The chemical problem at this site on a nitroreductase family deazaflavin-dependent oxidoreductase from Actinomycetes was one of mixed character. Aromatic and aliphatic side chains lay beside charged ones, so a binder had to cover nonpolar surface without leaving polar groups short of partners.

Target sequence: MTEFNDRVIAEFRARRGHVGAWGTNLVLIHHRGVRTGTARVNPAMSLRDGDGWLVVGSAKGAPRDPAWTVNLRAHPDTEIEVAIDGDIATVPVRAVELAGQEREAAFARFVEMAPAFASYQAKAPRPLPVIRFVRRGPES

Starting minibinder, 85 residues: SEEYEKLKEEVKAAIEEFMQSPANEETLEKFAEKVEDIAERLGNEKESKLVRSVLKGIYLYMIESDEDDIDGKFLKEILLAILKQ

Every structure and binding outcome described here was predicted by computer, and none was measured.

The starting binder met the target mainly through its third helix, helped by the following loop and the second and fourth helices. Each trial altered the incumbent, the best design so far, and its swaps were carried forward only if predicted binding improved.

## Trial 1: positions 63 and 71

With arginine in place of Ile63 and tyrosine in place of Asp71, the binder was predicted to bind far worse. Ile63, on the third helix, had nestled against target Phe4, Trp22 and Pro43, while loop residue Asp71 only grazed target Lys123. No reliable pose emerged, but forcing a charge into that nonpolar cluster was a plausible cause.

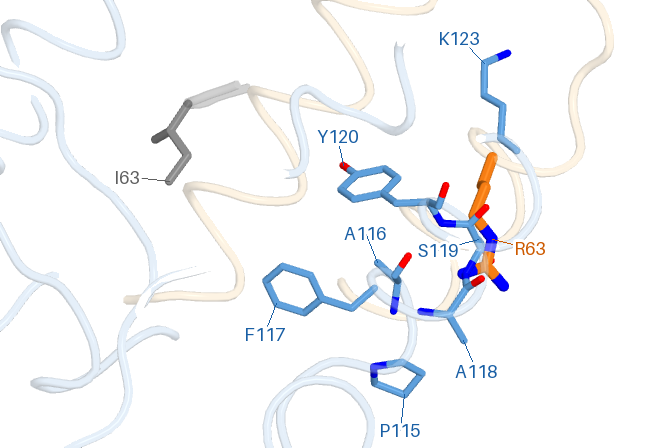
Arginine in place of Ile63, laid onto the earlier pose near target Phe117, Tyr120 and Lys123, with the old side chain gray, the new one orange and target residues blue. Here and below, any dashes link polar atoms that lie close in one sampled model; the text counts only contacts that most of the models share.

## Trial 2: positions 63 and 74

Given methionine in place of Ile63 and glycine in place of Phe74, the binder was expected to bind about as strongly. The longer, flexible methionine left target Trp22 but reached Val8, Leu26, Ala44 and Met45. Glycine gave up the fourth helix's packing of Phe74 against target Tyr120 and Lys123. Gain and loss may have cancelled.

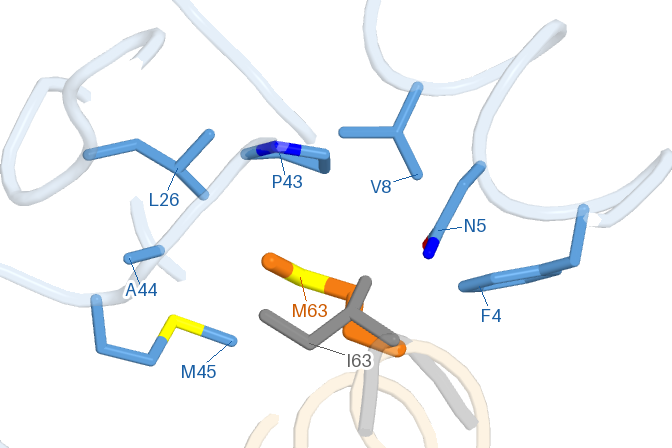
Methionine in place of Ile63, with target Phe4, Val8, Leu26, Pro43 and Met45.

## Trial 3: positions 64 and 78

Predicted affinity for the variant with alanine in place of both Glu64 and Ile78 fell steeply. Glu64, ending the third helix, had hydrogen-bonded to target Ser58 and the backbone of Ala59 and Lys60. Ile78, on the fourth, had covered target Ala116, Ser119 and Tyr120. A methyl group could hardly do either job, and no dependable complex was found.

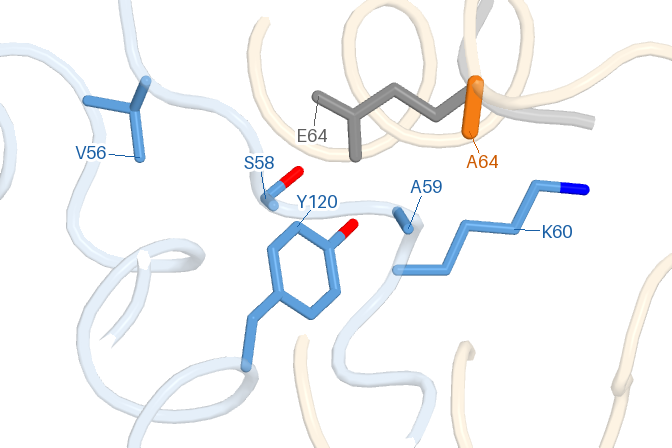
Alanine in place of Glu64, with target Ser58, Ala59 and Lys60.

## Trial 4: positions 60 and 61

With methionine in place of Leu60 and aspartate in place of Tyr61, the predicted hold was far weaker. On the third helix, Leu60 had rested against target Met45, Phe117 and Tyr120, and Tyr61 against target Lys60. The pose became uncertain. Losing the ring was the more drastic chemical change, though either swap could have been responsible.

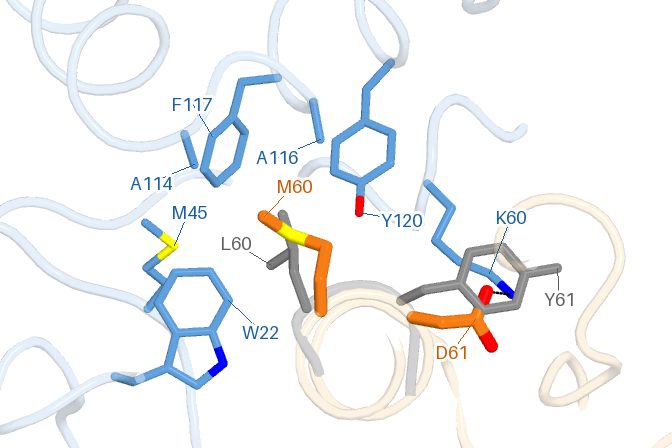
Methionine in place of Leu60 and aspartate in place of Tyr61, with target Met45, Lys60, Phe117 and Tyr120.

## Trial 5: positions 61 and 74

Glutamate in place of Tyr61 and leucine in place of Phe74 made for a much poorer binder in the prediction. Both swaps removed rings, one from beside target Lys60 and the other from target Tyr120 and Lys123, and no convincing pose remained. Since position 74 had already accepted glycine, albeit alongside another swap, suspicion fell on position 61.

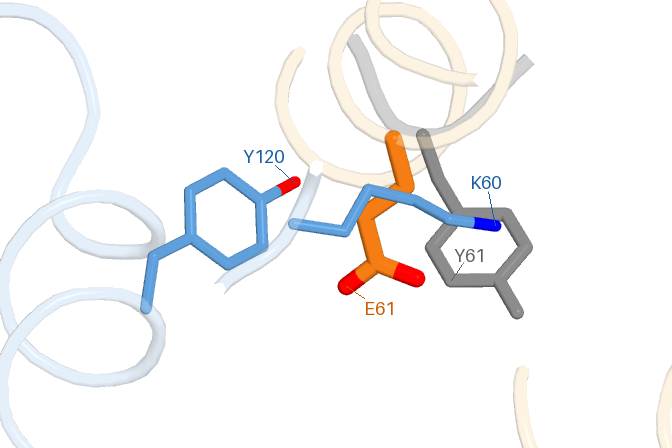
Glutamate in place of Tyr61, with target Lys60 and Tyr120.

## Trial 6: positions 56 and 62

Tryptophan in place of Lys56, with valine in place of Met62, was predicted to reduce affinity. Both lay on the third helix. Where lysine had touched target Ala21, the indole also spread over Trp22, Asn25, Met45, Met113 and Ala114, and valine still met target Phe4. The richer contacts did not explain the decline; crowding or valine's weak helix preference might have.

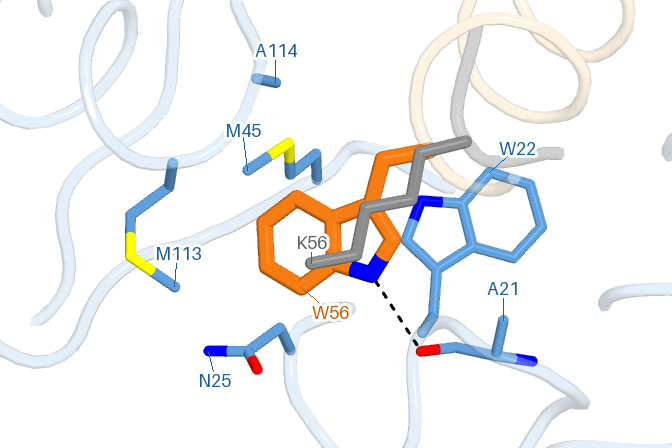
Tryptophan in place of Lys56, with target Ala21, Trp22, Met45 and Met113.

## Trial 7: positions 64 and 71

With arginine in place of Glu64 and glutamate in place of Asp71, the binder was predicted to bind far worse. No trustworthy pose was obtained. The swap at 71 kept its charge, whereas arginine put a positive hydrogen-bond donor where an acceptor had engaged the target's Ser58–Lys60 loop, making it the likelier cause.

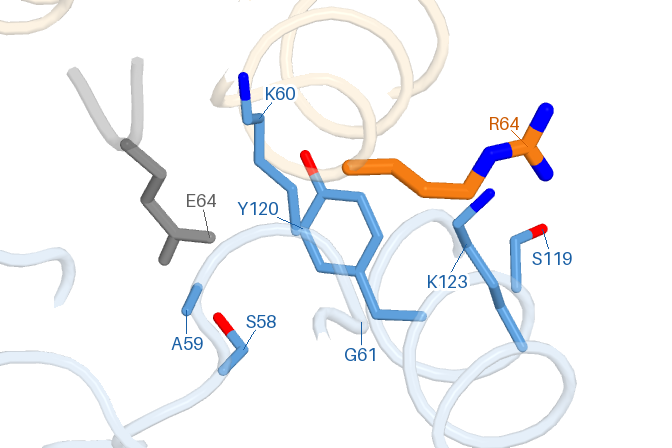
Arginine in place of Glu64, laid onto the earlier pose near target Ser58, Ala59 and Lys60.

## Trial 8: positions 63 and 70

Given methionine in place of Ile63 and leucine in place of Ile70, the binder was expected to bind more strongly. Methionine again extended to target Val8, Leu26, Ala44 and Met45, this time with the binder's Phe74 intact. Loop residue Ile70 had only brushed target Lys60, and leucine found no lasting partner, so methionine probably supplied the gain. This variant became the incumbent.

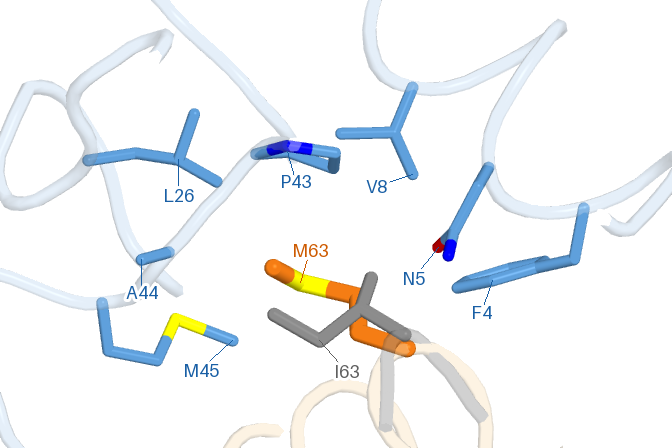
Methionine in place of Ile63, with target Val8, Leu26, Ala44 and Met45.

## Trial 9: positions 62 and 74

Predicted affinity for the variant with asparagine in place of Met62 and tyrosine in place of Phe74 dropped sharply. Asparagine offered a short polar group where methionine had covered target Phe4, and tyrosine added a hydroxyl to the ring facing target Tyr120 and Lys123. Without a credible pose, their effects could not be separated.

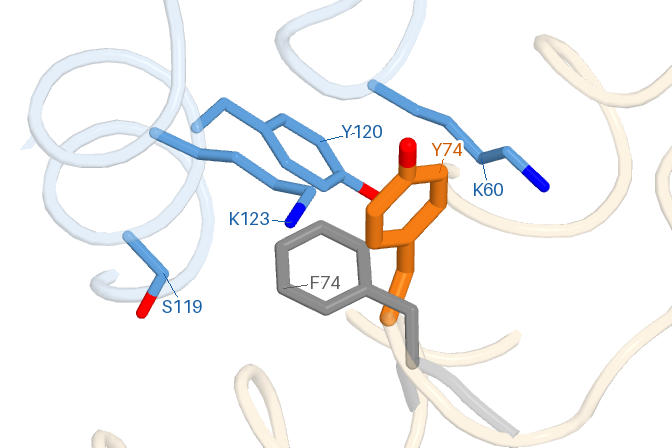
Tyrosine in place of Phe74, with target Tyr120 and Lys123.

## Trial 10: positions 34 and 60

With glycine in place of Lys34 and glutamine in place of Leu60, the predicted hold was about equally tight. Position 34, on the second helix, stayed clear of the target. Glutamine lost target Phe117 but kept Met45 and Tyr120 and hydrogen-bonded to Trp22, perhaps repaying the cost of inserting a polar group. The incumbent stood.

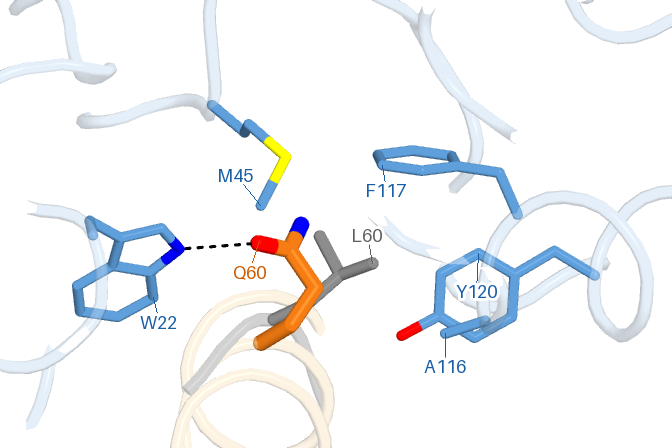
Glutamine in place of Leu60, with target Trp22, Met45, Phe117 and Tyr120.

## Trial 11: positions 61 and 62

Isoleucine in place of Tyr61 and arginine in place of Met62 made for a far poorer predicted binder. Isoleucine kept target Lys60 and added Tyr120. Arginine still lay against target Phe4 but brought its charge close to Arg7. Repulsion there, loss of the tyrosine ring, or both could have outweighed the extra packing.

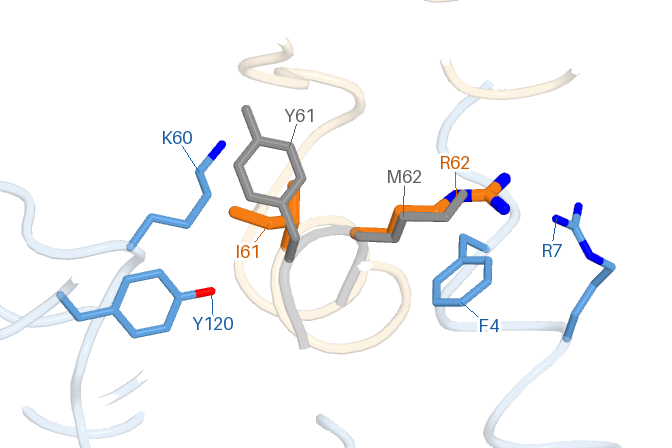
Arginine in place of Met62 and isoleucine in place of Tyr61, with target Phe4, Arg7, Lys60 and Tyr120.

## Trial 12: positions 59 and 74

Histidine in place of Tyr59, with tryptophan in place of Phe74, was predicted to reduce affinity greatly. On the third helix, the smaller, more polar histidine kept target Phe4 and Trp22 but lost Val19. Tryptophan added target Ser119 to Tyr120 and Lys123. Such modest contact changes left the large decline mostly unexplained.

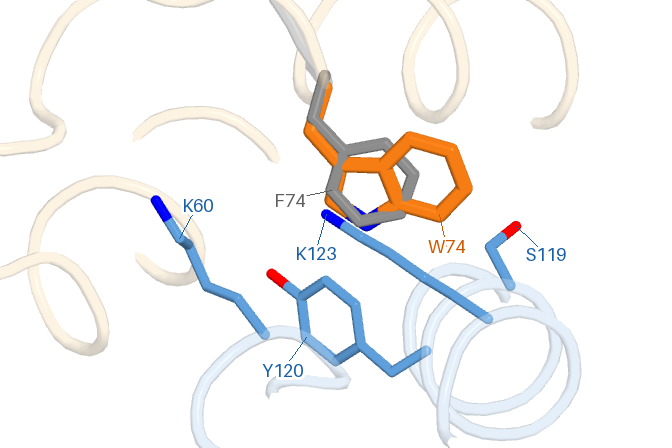
Tryptophan in place of Phe74, with target Ser119, Tyr120 and Lys123.

## Trial 13: positions 62 and 64

With tyrosine in place of Met62 and phenylalanine in place of Glu64, the binder was predicted to bind far worse. Phenylalanine could not reproduce glutamate's hydrogen bonds to target Ser58 and the Lys60 backbone, and tyrosine may have been too bulky beside target Phe4. The binder found no well-defined placement.

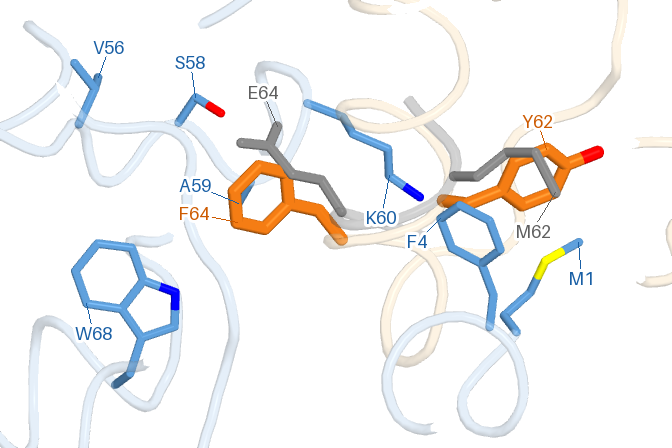
Phenylalanine in place of Glu64 and tyrosine in place of Met62, with target Phe4, Ser58 and Lys60.

## Trial 14: positions 63 and 64

Given leucine in place of Met63 and valine in place of Glu64, the binder was expected to bind less strongly. Its pose shifted. Leucine lost target Leu26, Ala44 and Met45, and valine lay against target Thr2 instead of the Ser58 loop. The binder's Ser65 and Asp69 also released target Lys60, suggesting that these polar links had helped fix the orientation.

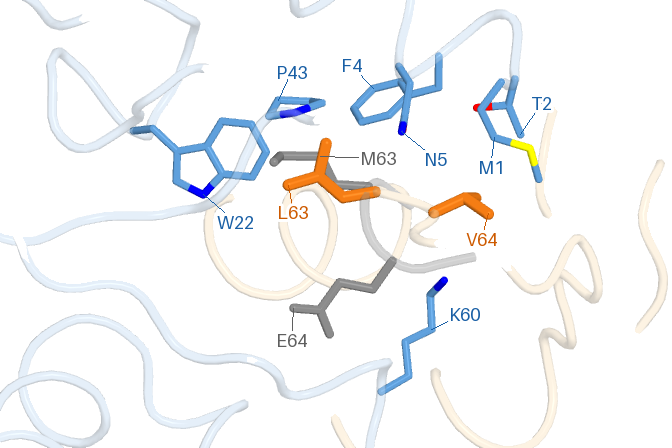
Leucine in place of Met63 and valine in place of Glu64, with target Thr2, Phe4, Trp22 and Lys60.

## Trial 15: positions 66 and 69

Predicted affinity for the variant with threonine in place of Asp66 and glutamate in place of Asp69 went down. Loop position 66 only skimmed target Thr2, before and after. Glutamate kept the backbone hydrogen bond from position 69 to target Lys60 but lost the salt bridge, perhaps because its extra methylene misplaced the charge.

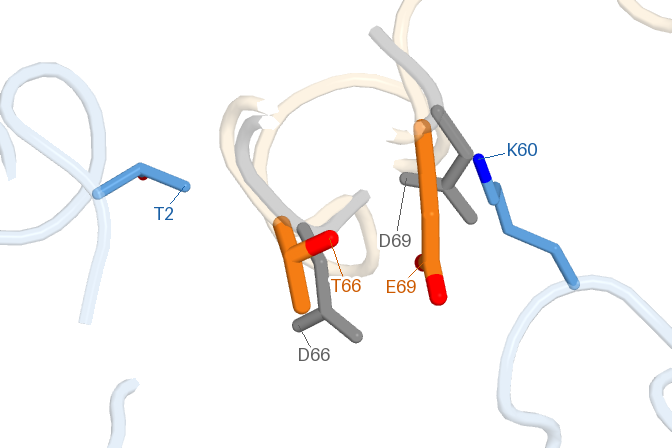
Glutamate in place of Asp69 and threonine in place of Asp66, with target Thr2 and Lys60.

## Trial 16: positions 53 and 72

With tyrosine in place of Ser53 and proline in place of Gly72, the predicted hold was far tighter. Serine, on the third helix, had scarcely reached target Pro115. Tyrosine bridged the gap, packing against target Met113 and Pro115 and hydrogen-bonding to the Glu112 backbone. Proline made no steady contact but may have stiffened the start of the fourth helix. Both swaps entered the incumbent.

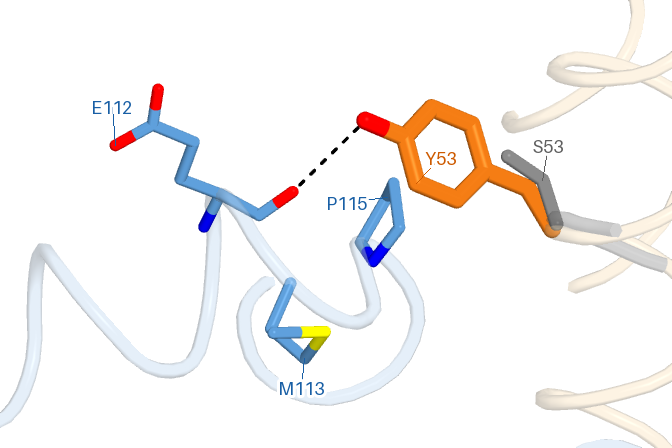
Tyrosine in place of Ser53, with target Glu112, Met113 and Pro115.

## Trial 17: positions 56 and 78

Leucine in place of Lys56 and valine in place of Ile78 made for a better predicted binder. In the incumbent, lysine had touched target Ala114 and hydrogen-bonded to the Met113 backbone. Leucine traded that bond for packing on target Ala21 and Trp22, plausibly suiting this nonpolar patch without tryptophan's bulk. Valine kept target Ala116 and Ser119 but lost Tyr120. Both swaps were carried forward.

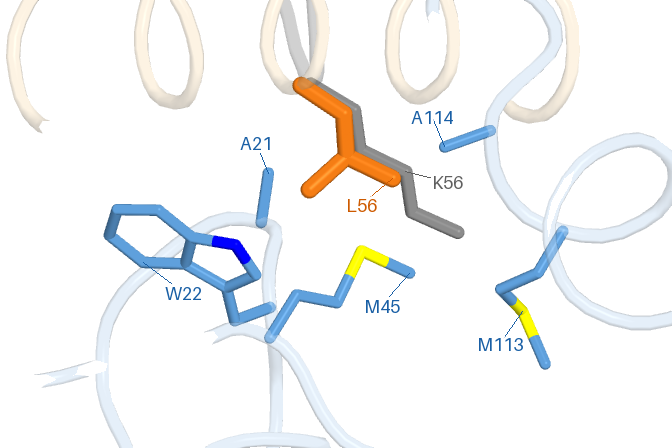
Leucine in place of Lys56, with target Ala21, Trp22, Met113 and Ala114.

## Trial 18: positions 38 and 70

Leucine in place of Ile38, with isoleucine in place of Leu70, was predicted to be roughly neutral for affinity. Position 38, on the second helix, remained outside the interface, and either isomer at 70 packed against target Met1. Exchanging such similar side chains apparently mattered little, and the incumbent stood.

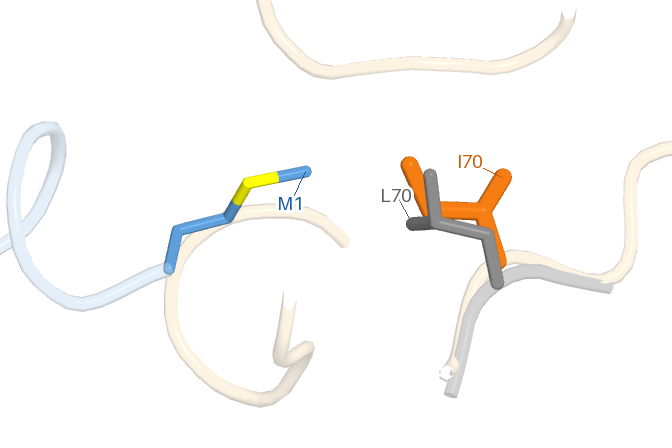
Isoleucine in place of Leu70, with target Met1.

## Trial 19: positions 24 and 42

With serine in place of Asn24 and valine in place of Leu42, the binder was predicted to bind better. Both were loop positions. Residue 24 merely grazed target Met1 in either form, and residue 42 made no steady contact, so the interface offered no explanation. Both swaps were retained.

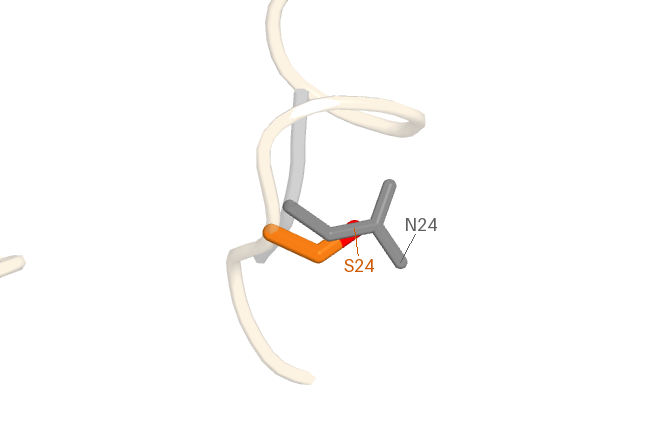
Serine in place of Asn24, with no target residue near enough to be drawn.

## What the target favored

That variant was the best overall and was predicted to bind far better than the start. It carried Ser24, Val42, Tyr53, Leu56, Met63, Leu70, Pro72 and Val78.

Final sequence: SEEYEKLKEEVKAAIEEFMQSPASEETLEKFAEKVEDIAERVGNEKESKLVRYVLLGIYLYMMESDEDDLDPKFLKEVLLAILKQ

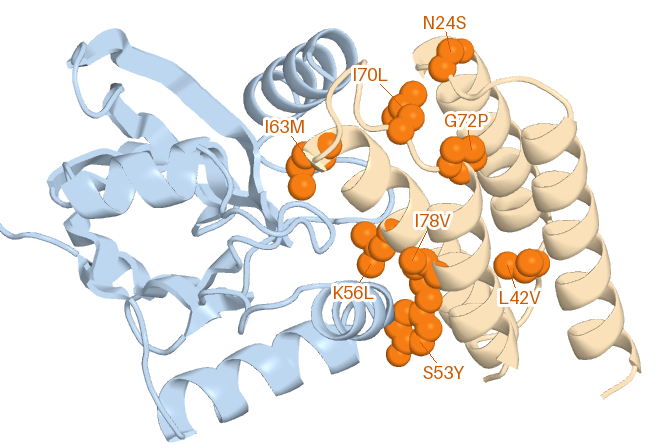
The final complex, with the target pale blue, the binder pale orange and side chains that differ from the start as orange spheres.

Because swaps came in pairs, individual preferences remained inferences. The predictions favored a largely nonpolar third helix: flexible methionine at 63 toward target Phe4 and Pro43, leucine at 56 against target Ala21 and Trp22, and tyrosine at 53 reaching target Met113 and Pro115. Position 60 accepted leucine or glutamine. Tyr59, Tyr61 and Met62 were best left alone. On the fourth helix, phenylalanine at 74 and a branched aliphatic residue at 78 suited the target's Ala116–Lys123 stretch.

The predictions also favored glutamate at 64 and aspartate at 69 as partners for the target's Ser58–Lys60 loop. They argued against arginine at 62, 63 or 64, acids at 61, and larger rings at 74 or tryptophan at 56, whose extra bulk brought no predicted gain.